User: How can a small helical protein grip a surface where oily methionines and aromatic rings lie among charged side chains? The target is a cyclin-dependent kinase from malvids, possibly a single domain.

Target sequence: MLGSTHYSTAVDMWSVGCIFAEMVRRQALFPGDSEFQQLLHIFRLLGTPTEKQWPGVTSLRDWHVYPRWEPQNLEHAVPSLSPEGVDLLSKMLKYDPAERISAKAAMDHPYFDSLDKSQF

Starting minibinder: SSKKEEKMEEIAEIVKEAMRKMAEVVLKIMDVDDDDEDIPEVIKEALFEIAAIFEEMIEEIEEVLEQ

Backbone model:
Amino acid sequence: MLGSTHYSTAVDMWSVGCIFAEMVRRQALFPGDSEFQQLLHIFRLLGTPTEKQWPGVTSLRDWHVYPRWEPQNLEHAVPSLSPEGVDLLSKMLKYDPAERISAKAAMDHPYFDSLDKSQF
Amino acid sequence: SSKKEEKMEEIAEIVKEAMRKMAEVVLKIMDVDDDDEDIPEVIKEALFEIAAIFEEMIEEIEEVLEQ
């Protein structure tokens, strides 16, 4: 929900996606102690973003250093996850916040069809 | 000015509490026995709970901003 022009938060649905992958993988999807290391892992998996996908990305300090990768198949990073789970994860990990799934829409995703929601 | 400052403090507390709740869910998952046949379902339940916590956080923030 960091797509709101009125406020920002320390957590967004991208972060929820990273948590999802970490729970499945038992290790961080995008490890690193620095912005550079984390972005390197992100770009390698999701493909190096364009200005359209991430306005301002070409102004990053180390932009010219990052390789220009094409997206890898996300399911290879989370091989134990069902096709519905991979689809949901991909929708959380959109570079463009406007394209990113909302929490409300995520809770209605087919990934959760088998879940007893009455306890929530 | 004072009213705006109160709203920002209220929002910060909402976010902090949501983050605490999400962390608690994650910690429970990390303690689950790897031999448990229900691991995929446990993760599904945890993610749904995290999404619900996030949605509640957003609703609470929006409510403060509407004041």
């Amino acid at each position: 929900m960091l797509g709101s022009t009125h406020y920002s938060t320390a957590v967004d649905m991208w972060s929820v996606g990273c948590i999802f992958a970490e729970m499945v993988r038992r290790q961080a999807l995008f490890p690193g102690d620095s912005e550079f290391q984390q972005l390197l892992h992100i770009f390698r998996l999701l493909g190096t973003p364009t200005e359209k996908q991430w306005p301002g990305v070409t102004s990053l300090r180390d932009w010219h250093v990052y390789p220009r990768w094409e997206p890898q198949n996300l399911e290879h990073a989370v091989p134990s996850l069902s096709p519905e789970g991979v689809d949901l994860l991909s929708k959380m990990l959109k570079y463009d916040p406007a394209e990113r799934i909302s929490a409300k829409a995520a809770m209605d995703h087919p990934y959760f069809d088998s879940l007893d929601k009455s306890q929530f | 000015s004072s009213k705006k400052e109160e709203k920002m403090e209220e929002i910060a507390e909402i976010v902090k509490e949501a983050m605490r709740k999400m962390a608690e869910v994650v910690l429970k998952i990390m303690d689950v026995d790897d031999d448990d046949e229900d691991i995929p379902e446990v993760i599904k339940e945890a993610l749904f709970e995290i999404a619900a916590i996030f949605e509640e956080m957003i609703e609470e923030i929006e409510e403060v901003l509407e004041q």

Reply: It has to cover the oily patches without stranding charges away from water. The binder's second helix lies across target Phe20, Met23, Met107 and Phe112, while its first reaches target Thr9, Val11 and Arg26. All structures and outcomes here are computed predictions, plausible but untested by experiment.

User: With the starting design as the baseline, does V15T+V26T+I50M improve recognition of the target?

Reply: No, predicted recognition is essentially unaffected. Binder Thr15 loosens valine's contact with target Thr9, and position 26 still only grazes target Ile19. Binder Met50 keeps target Met23 and trades Val16 for Ile19, so one oily contact seems to replace another. The baseline stays.

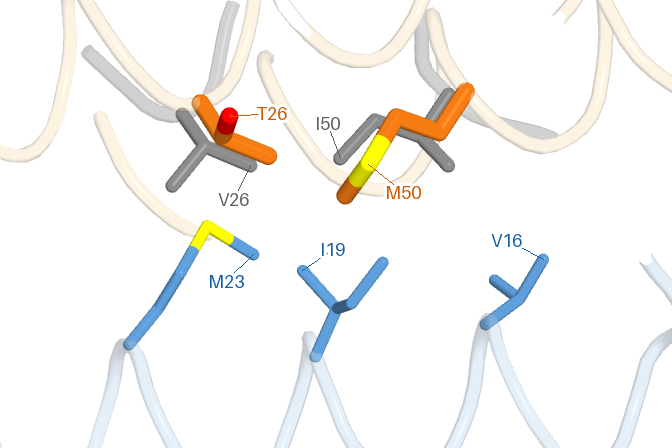
I50M and V26T near target Val16, Ile19 and Met23, with old side chains gray, new ones orange and target residues blue. In every panel, a dashed line is a polar contact in that particular model; the discussion ignores those that don't recur across predictions.

User: A52D+E55D: good idea or bad idea for binding?

Reply: Bad idea; predicted binding drops sharply and the binder sits differently. Binder Asp55 forms a salt bridge with target Lys104, but Asp52 loses alanine's contact with target Met107. A carboxylate beside that oily residue may be costly, though neither substitution is tested alone.

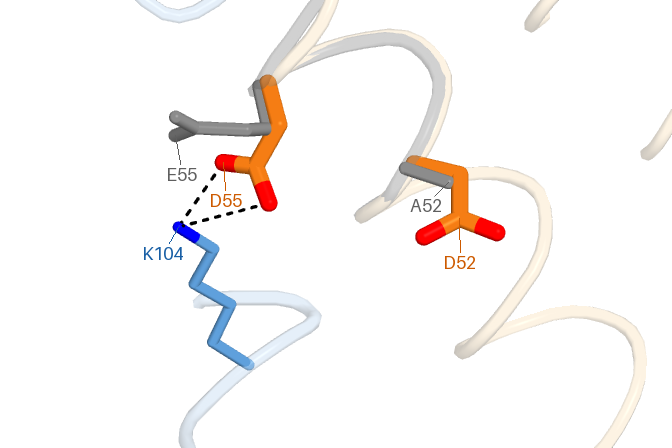
E55D and A52D with target Lys104, the old binder overlaid on the new pose.

User: What does V15Q+E41Y do to binding?

Reply: It greatly weakens predicted binding and changes the pose. Binder Gln15 loses target Thr9, while Tyr41 rests against target Phe120, where glutamate only skimmed Ser114 and Leu115. The ring might favor a competing placement, but these contacts leave the size of the loss unexplained.

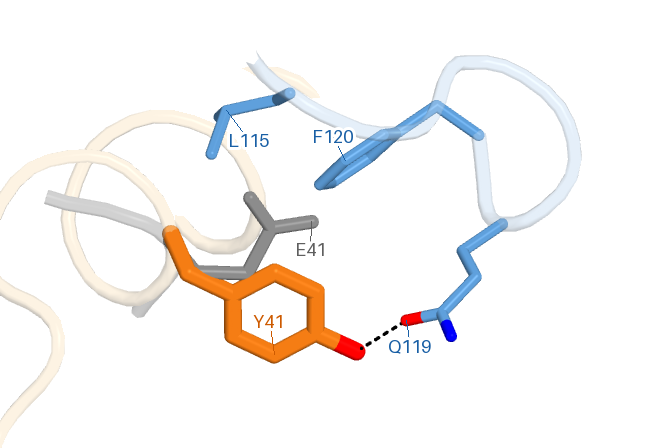
E41Y with target Leu115, Gln119 and Phe120, the old binder overlaid on the new pose.

User: In what direction, if any, would F48H+E49M move binding?

Reply: Downward, in the prediction. Binder Phe48 lies among target Met107, Phe112, Leu115, Lys117 and Phe120. Histidine hydrogen-bonds to the Met107 backbone but gives up Lys117 and Phe120, and binder Met49 finds no lasting partner. A polar ring may suit this oily patch poorly, though either substitution could be responsible.

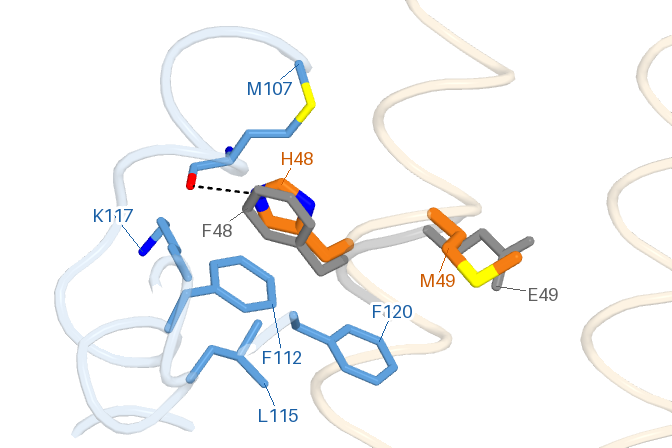
F48H and E49M near target Met107, Phe112, Leu115, Lys117 and Phe120.

User: Does the K44A+I58N variant bind less or more avidly than the baseline?

Reply: About equally avidly, by prediction. Binder Ala44 still touches target Tyr111 but loses lysine's hydrogen bonds to that residue's backbone and to Ser114. Binder Asn58 lets go of target Met1. The lost contacts may be dispensable, or offset by a new salt bridge between binder Glu55 and target Lys104.

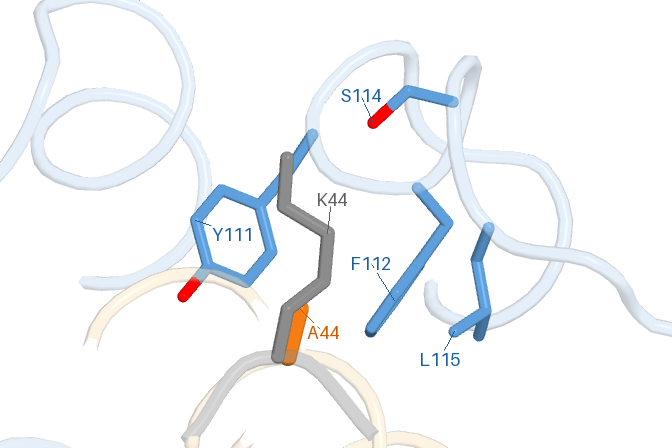
K44A beside target Tyr111, Phe112, Ser114 and Leu115.

User: Can L47P+F48Y+I61G out-bind the baseline?

Reply: No, it is predicted to fall far short, with no reliable placement on the target. Binder Leu47 had nestled among target Phe20, Met23, Met92, Tyr111 and Phe112, and binder Ile61 against target Tyr7. Proline and glycine both tend to destabilize helices, so the second helix may suffer. Tyrosine's share cannot be separated.

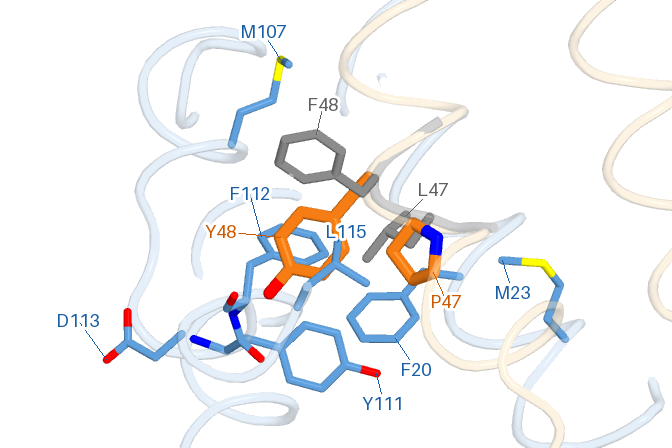
L47P and F48Y laid onto the earlier pose, near target Phe20, Met23, Met107 and Phe112.

User: Does A51R+A52M+E55D confer better recognition?

Reply: No, predicted recognition worsens greatly, and no convincing pose emerges. Both binder alanines had touched target Met107. Arginine at 51 would push a long, charged side chain toward that oily surface, a plausible cause, although E55D also appeared in an earlier large loss.

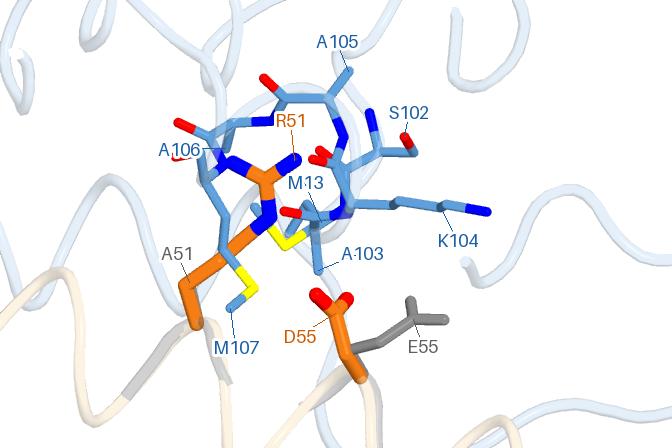
A51R and E55D laid onto the earlier pose, near target Met13, Ala103, Lys104 and Met107.

User: Is E45D+L47I+E62L a good or bad idea for binding?

Reply: A bad one, with a steep predicted drop and a different pose. The shorter binder Asp45 loses target Leu115 and Phe120. Binder Ile47 leaves the target's Phe20 region for Met13, Ala103, Ala106 and Met107, while position 62 stays out of contact. Which substitution drives the move is unclear.

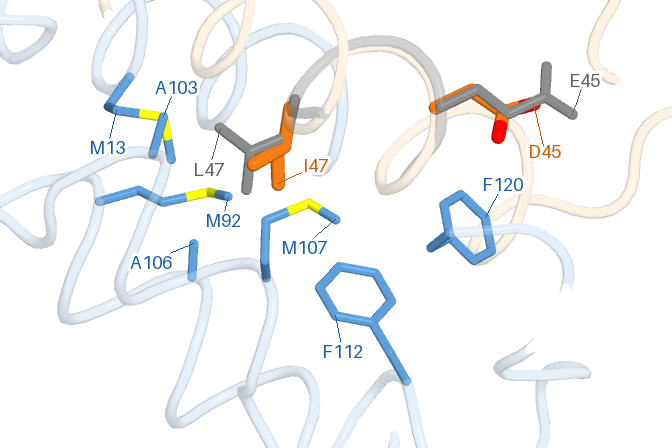
L47I and E45D with target Met13, Ala103, Met107 and Phe120, the old binder overlaid on the new pose.

User: What does V26K+I29Y+A51L do to binding?

Reply: It strengthens predicted binding, and this variant becomes the baseline. Binder Ala51 touched only target Met107, whereas leucine also reaches Met13, Ala103, Ala106 and Phe112, apparently filling an oily hollow. Binder Lys26 forms a salt bridge with target Glu22. Binder Tyr29 keeps target Met23, hydrogen-bonds to its backbone and leans on Arg26. Any of these could contribute.

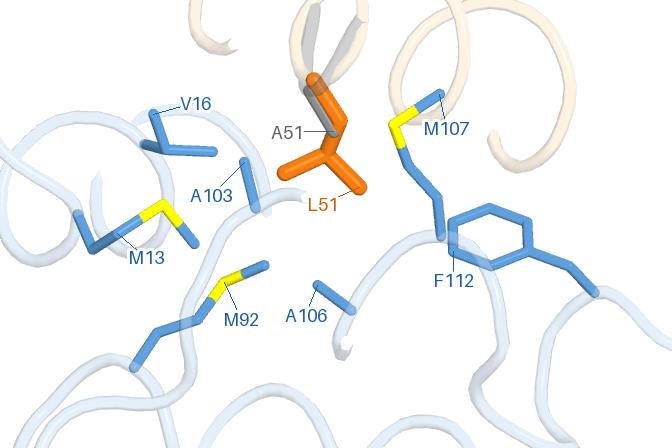
A51L among target Met13, Ala103, Ala106, Met107 and Phe112.

User: Which way, if any, would F48A+L51V move binding?

Reply: Neither way; predicted binding stays put. Binder Ala48 retains target Met107, Phe112 and Phe120, while Val51 retains Ala103 and Met107. Both cover less surface yet stay nonpolar, which may matter more here than size. The baseline keeps its larger residues.

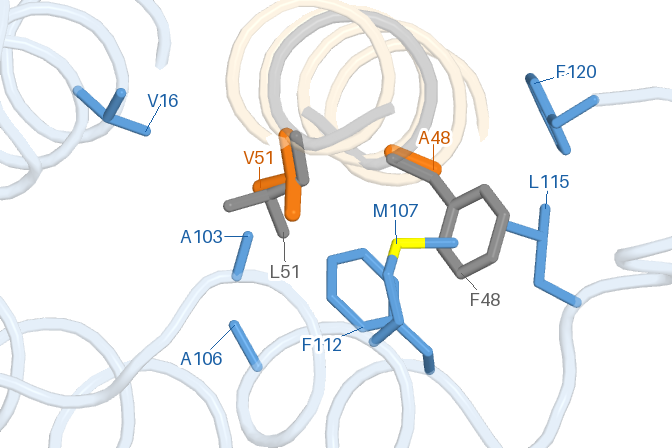
L51V and F48A near target Ala103, Met107, Phe112 and Phe120.

User: Would Y29L+I61S bind less or more avidly than the baseline?

Reply: Much less avidly, the prediction says, and the pose shifts. Binder Leu29 still touches target Met23 but loses the backbone hydrogen bond and Arg26. Binder Ser61 loses target Tyr7. These contacts lie at opposite ends of the interface, so loosening both may let the binder slide.

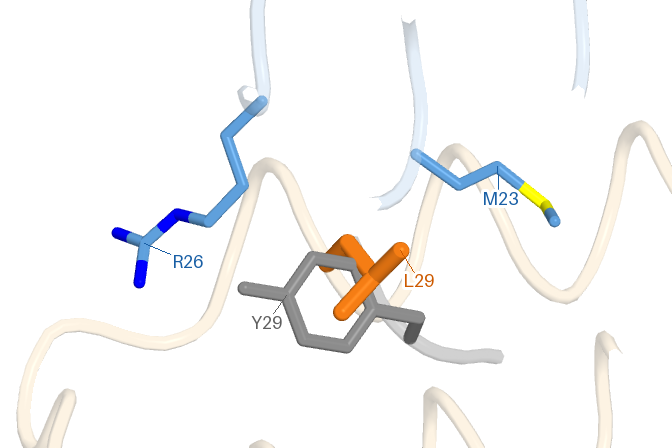
Y29L with target Met23 and Arg26, the old binder overlaid on the new pose.

User: Can V32L+L47A+A52R beat the baseline?

Reply: No, it is a predicted tie. Binder Ala47 keeps target Phe20 and Phe112 but loses Met92 and Tyr111. Binder Arg52 lies along target Met107 and Phe120, perhaps compensating with its long carbon chain. Loop position 32 still just brushes target Arg26.

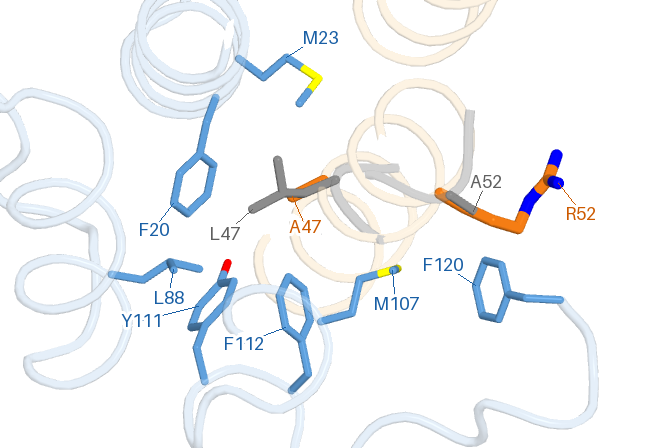
L47A and A52R near target Phe20, Met107, Tyr111, Phe112 and Phe120.

User: Does K26N+E41Q improve recognition?

Reply: No, predicted recognition is about the same. Binder Asn26 gives up the salt bridge to target Glu22, and binder Gln41 loses glutamate's hydrogen bond to target Ser114. Neither link seems essential, perhaps because water competes for such polar groups.

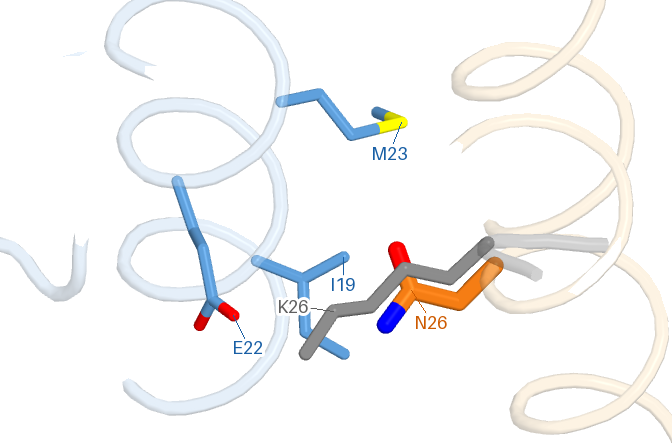
K26N beside target Ile19, Glu22 and Met23.

User: V15Y+E45I+L47I: good or bad for binding?

Reply: Neither, really; predicted binding holds steady. Binder Tyr15 moves from target Thr9 to Ala10 and Val11, Ile45 keeps target Phe120, and Ile47 keeps target Phe20 and Phe112. Isoleucine at 47 is therefore tolerable in this setting. Binder Tyr29 also loses its contacts, so they appear replaceable.

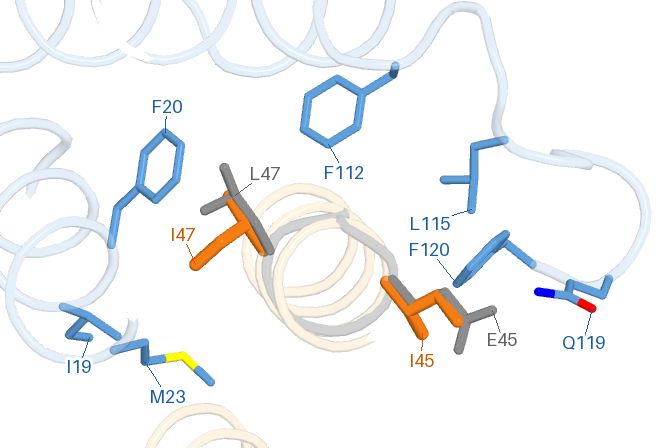
L47I and E45I near target Phe20, Phe112, Leu115 and Phe120.

User: What does D34G+E45Q+L47G do to binding?

Reply: Nothing notable is predicted. Binder Gly34 loses the loop's salt bridge to target Arg26, Gln45 keeps target Leu115, and Gly47 hardly reaches the target. Binder Leu51 picks up target Val16 and may help hold the helix in place without a side chain at 47.

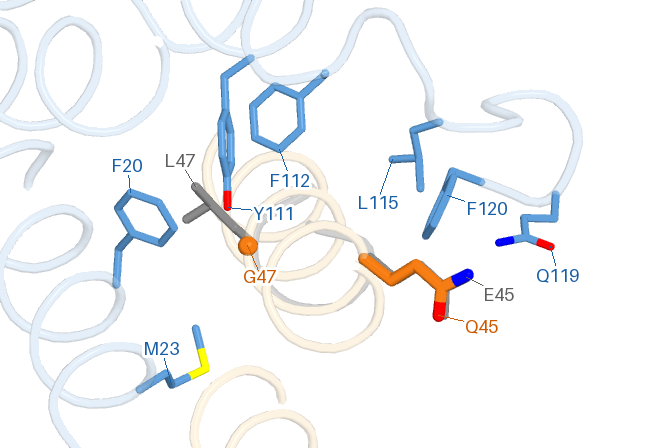
L47G and E45Q near target Phe20, Met23, Phe112 and Leu115.

User: In what direction, if any, does A46S+E49K move binding?

Reply: Upward, by prediction, making this the new baseline. Binder Ser46 touches target Met23 and Lys49 touches target Phe120, as their predecessors did, while binder Met30 gains target Glu22 and Met23. The contacts don't readily explain the gain. Reversing a charge on the acidic binder might help, but neither substitution is isolated.

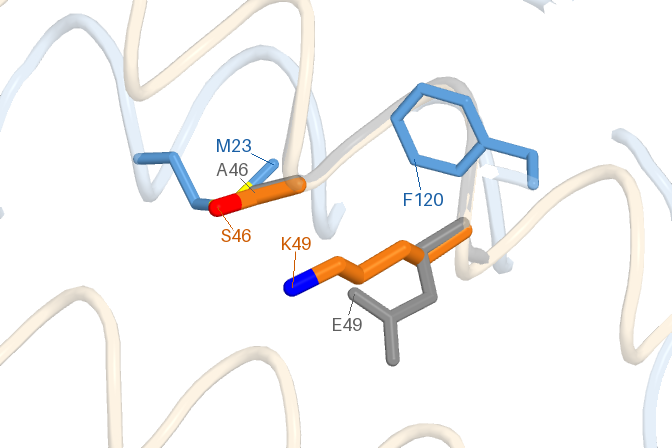
A46S and E49K beside target Met23 and Phe120.

User: Which design comes out best overall?

Reply: The one carrying V26K+I29Y+A51L and A46S+E49K, with a confidently modelled interface and better predicted binding than the start.

Final sequence: SSKKEEKMEEIAEIVKEAMRKMAEVKLKYMDVDDDDEDIPEVIKESLFKILAIFEEMIEEIEEVLEQ

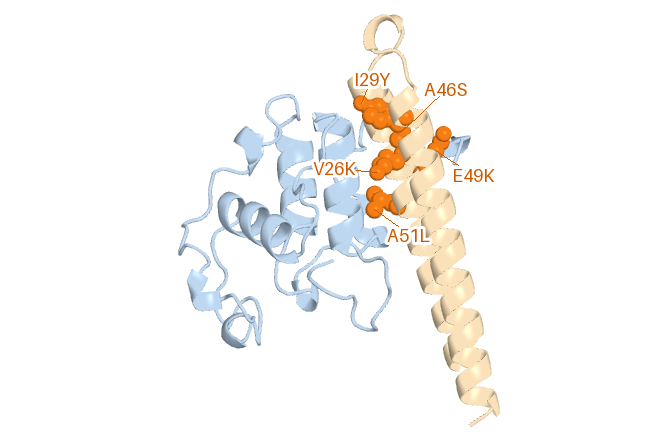
The final complex, with the target pale blue, the binder pale orange and side chains that differ from the start as orange spheres.

User: So what does this target want from a binder?

Reply: The predictions favor an intact second helix with a nonpolar face. Binder Leu51 fits the hollow around target Met13, Ala103 and Met107, flanked by Leu47 against target Phe20 and Phe112, Phe48 against Met107 and Phe120, and Phe54 against Val11 and Met13. Positions 47, 48 and 51 can shrink in the combinations tried, and Phe54 is never varied.

Toward the ends, the predictions favor binder Tyr29 by target Met23 and Arg26, and oily Ile61 on target Tyr7. They also favor Ser46 and Lys49 as a pair. The salt bridges from binder positions 26 and 34 appear optional.

They disfavor variants with proline in the second helix, a charge at 51, histidine at 48, aspartate at 45, 52 or 55, glutamine at 15 paired with tyrosine at 41, or glycine or serine at 61. Each of those substitutions arrives with others, so the warnings apply most firmly to the combinations.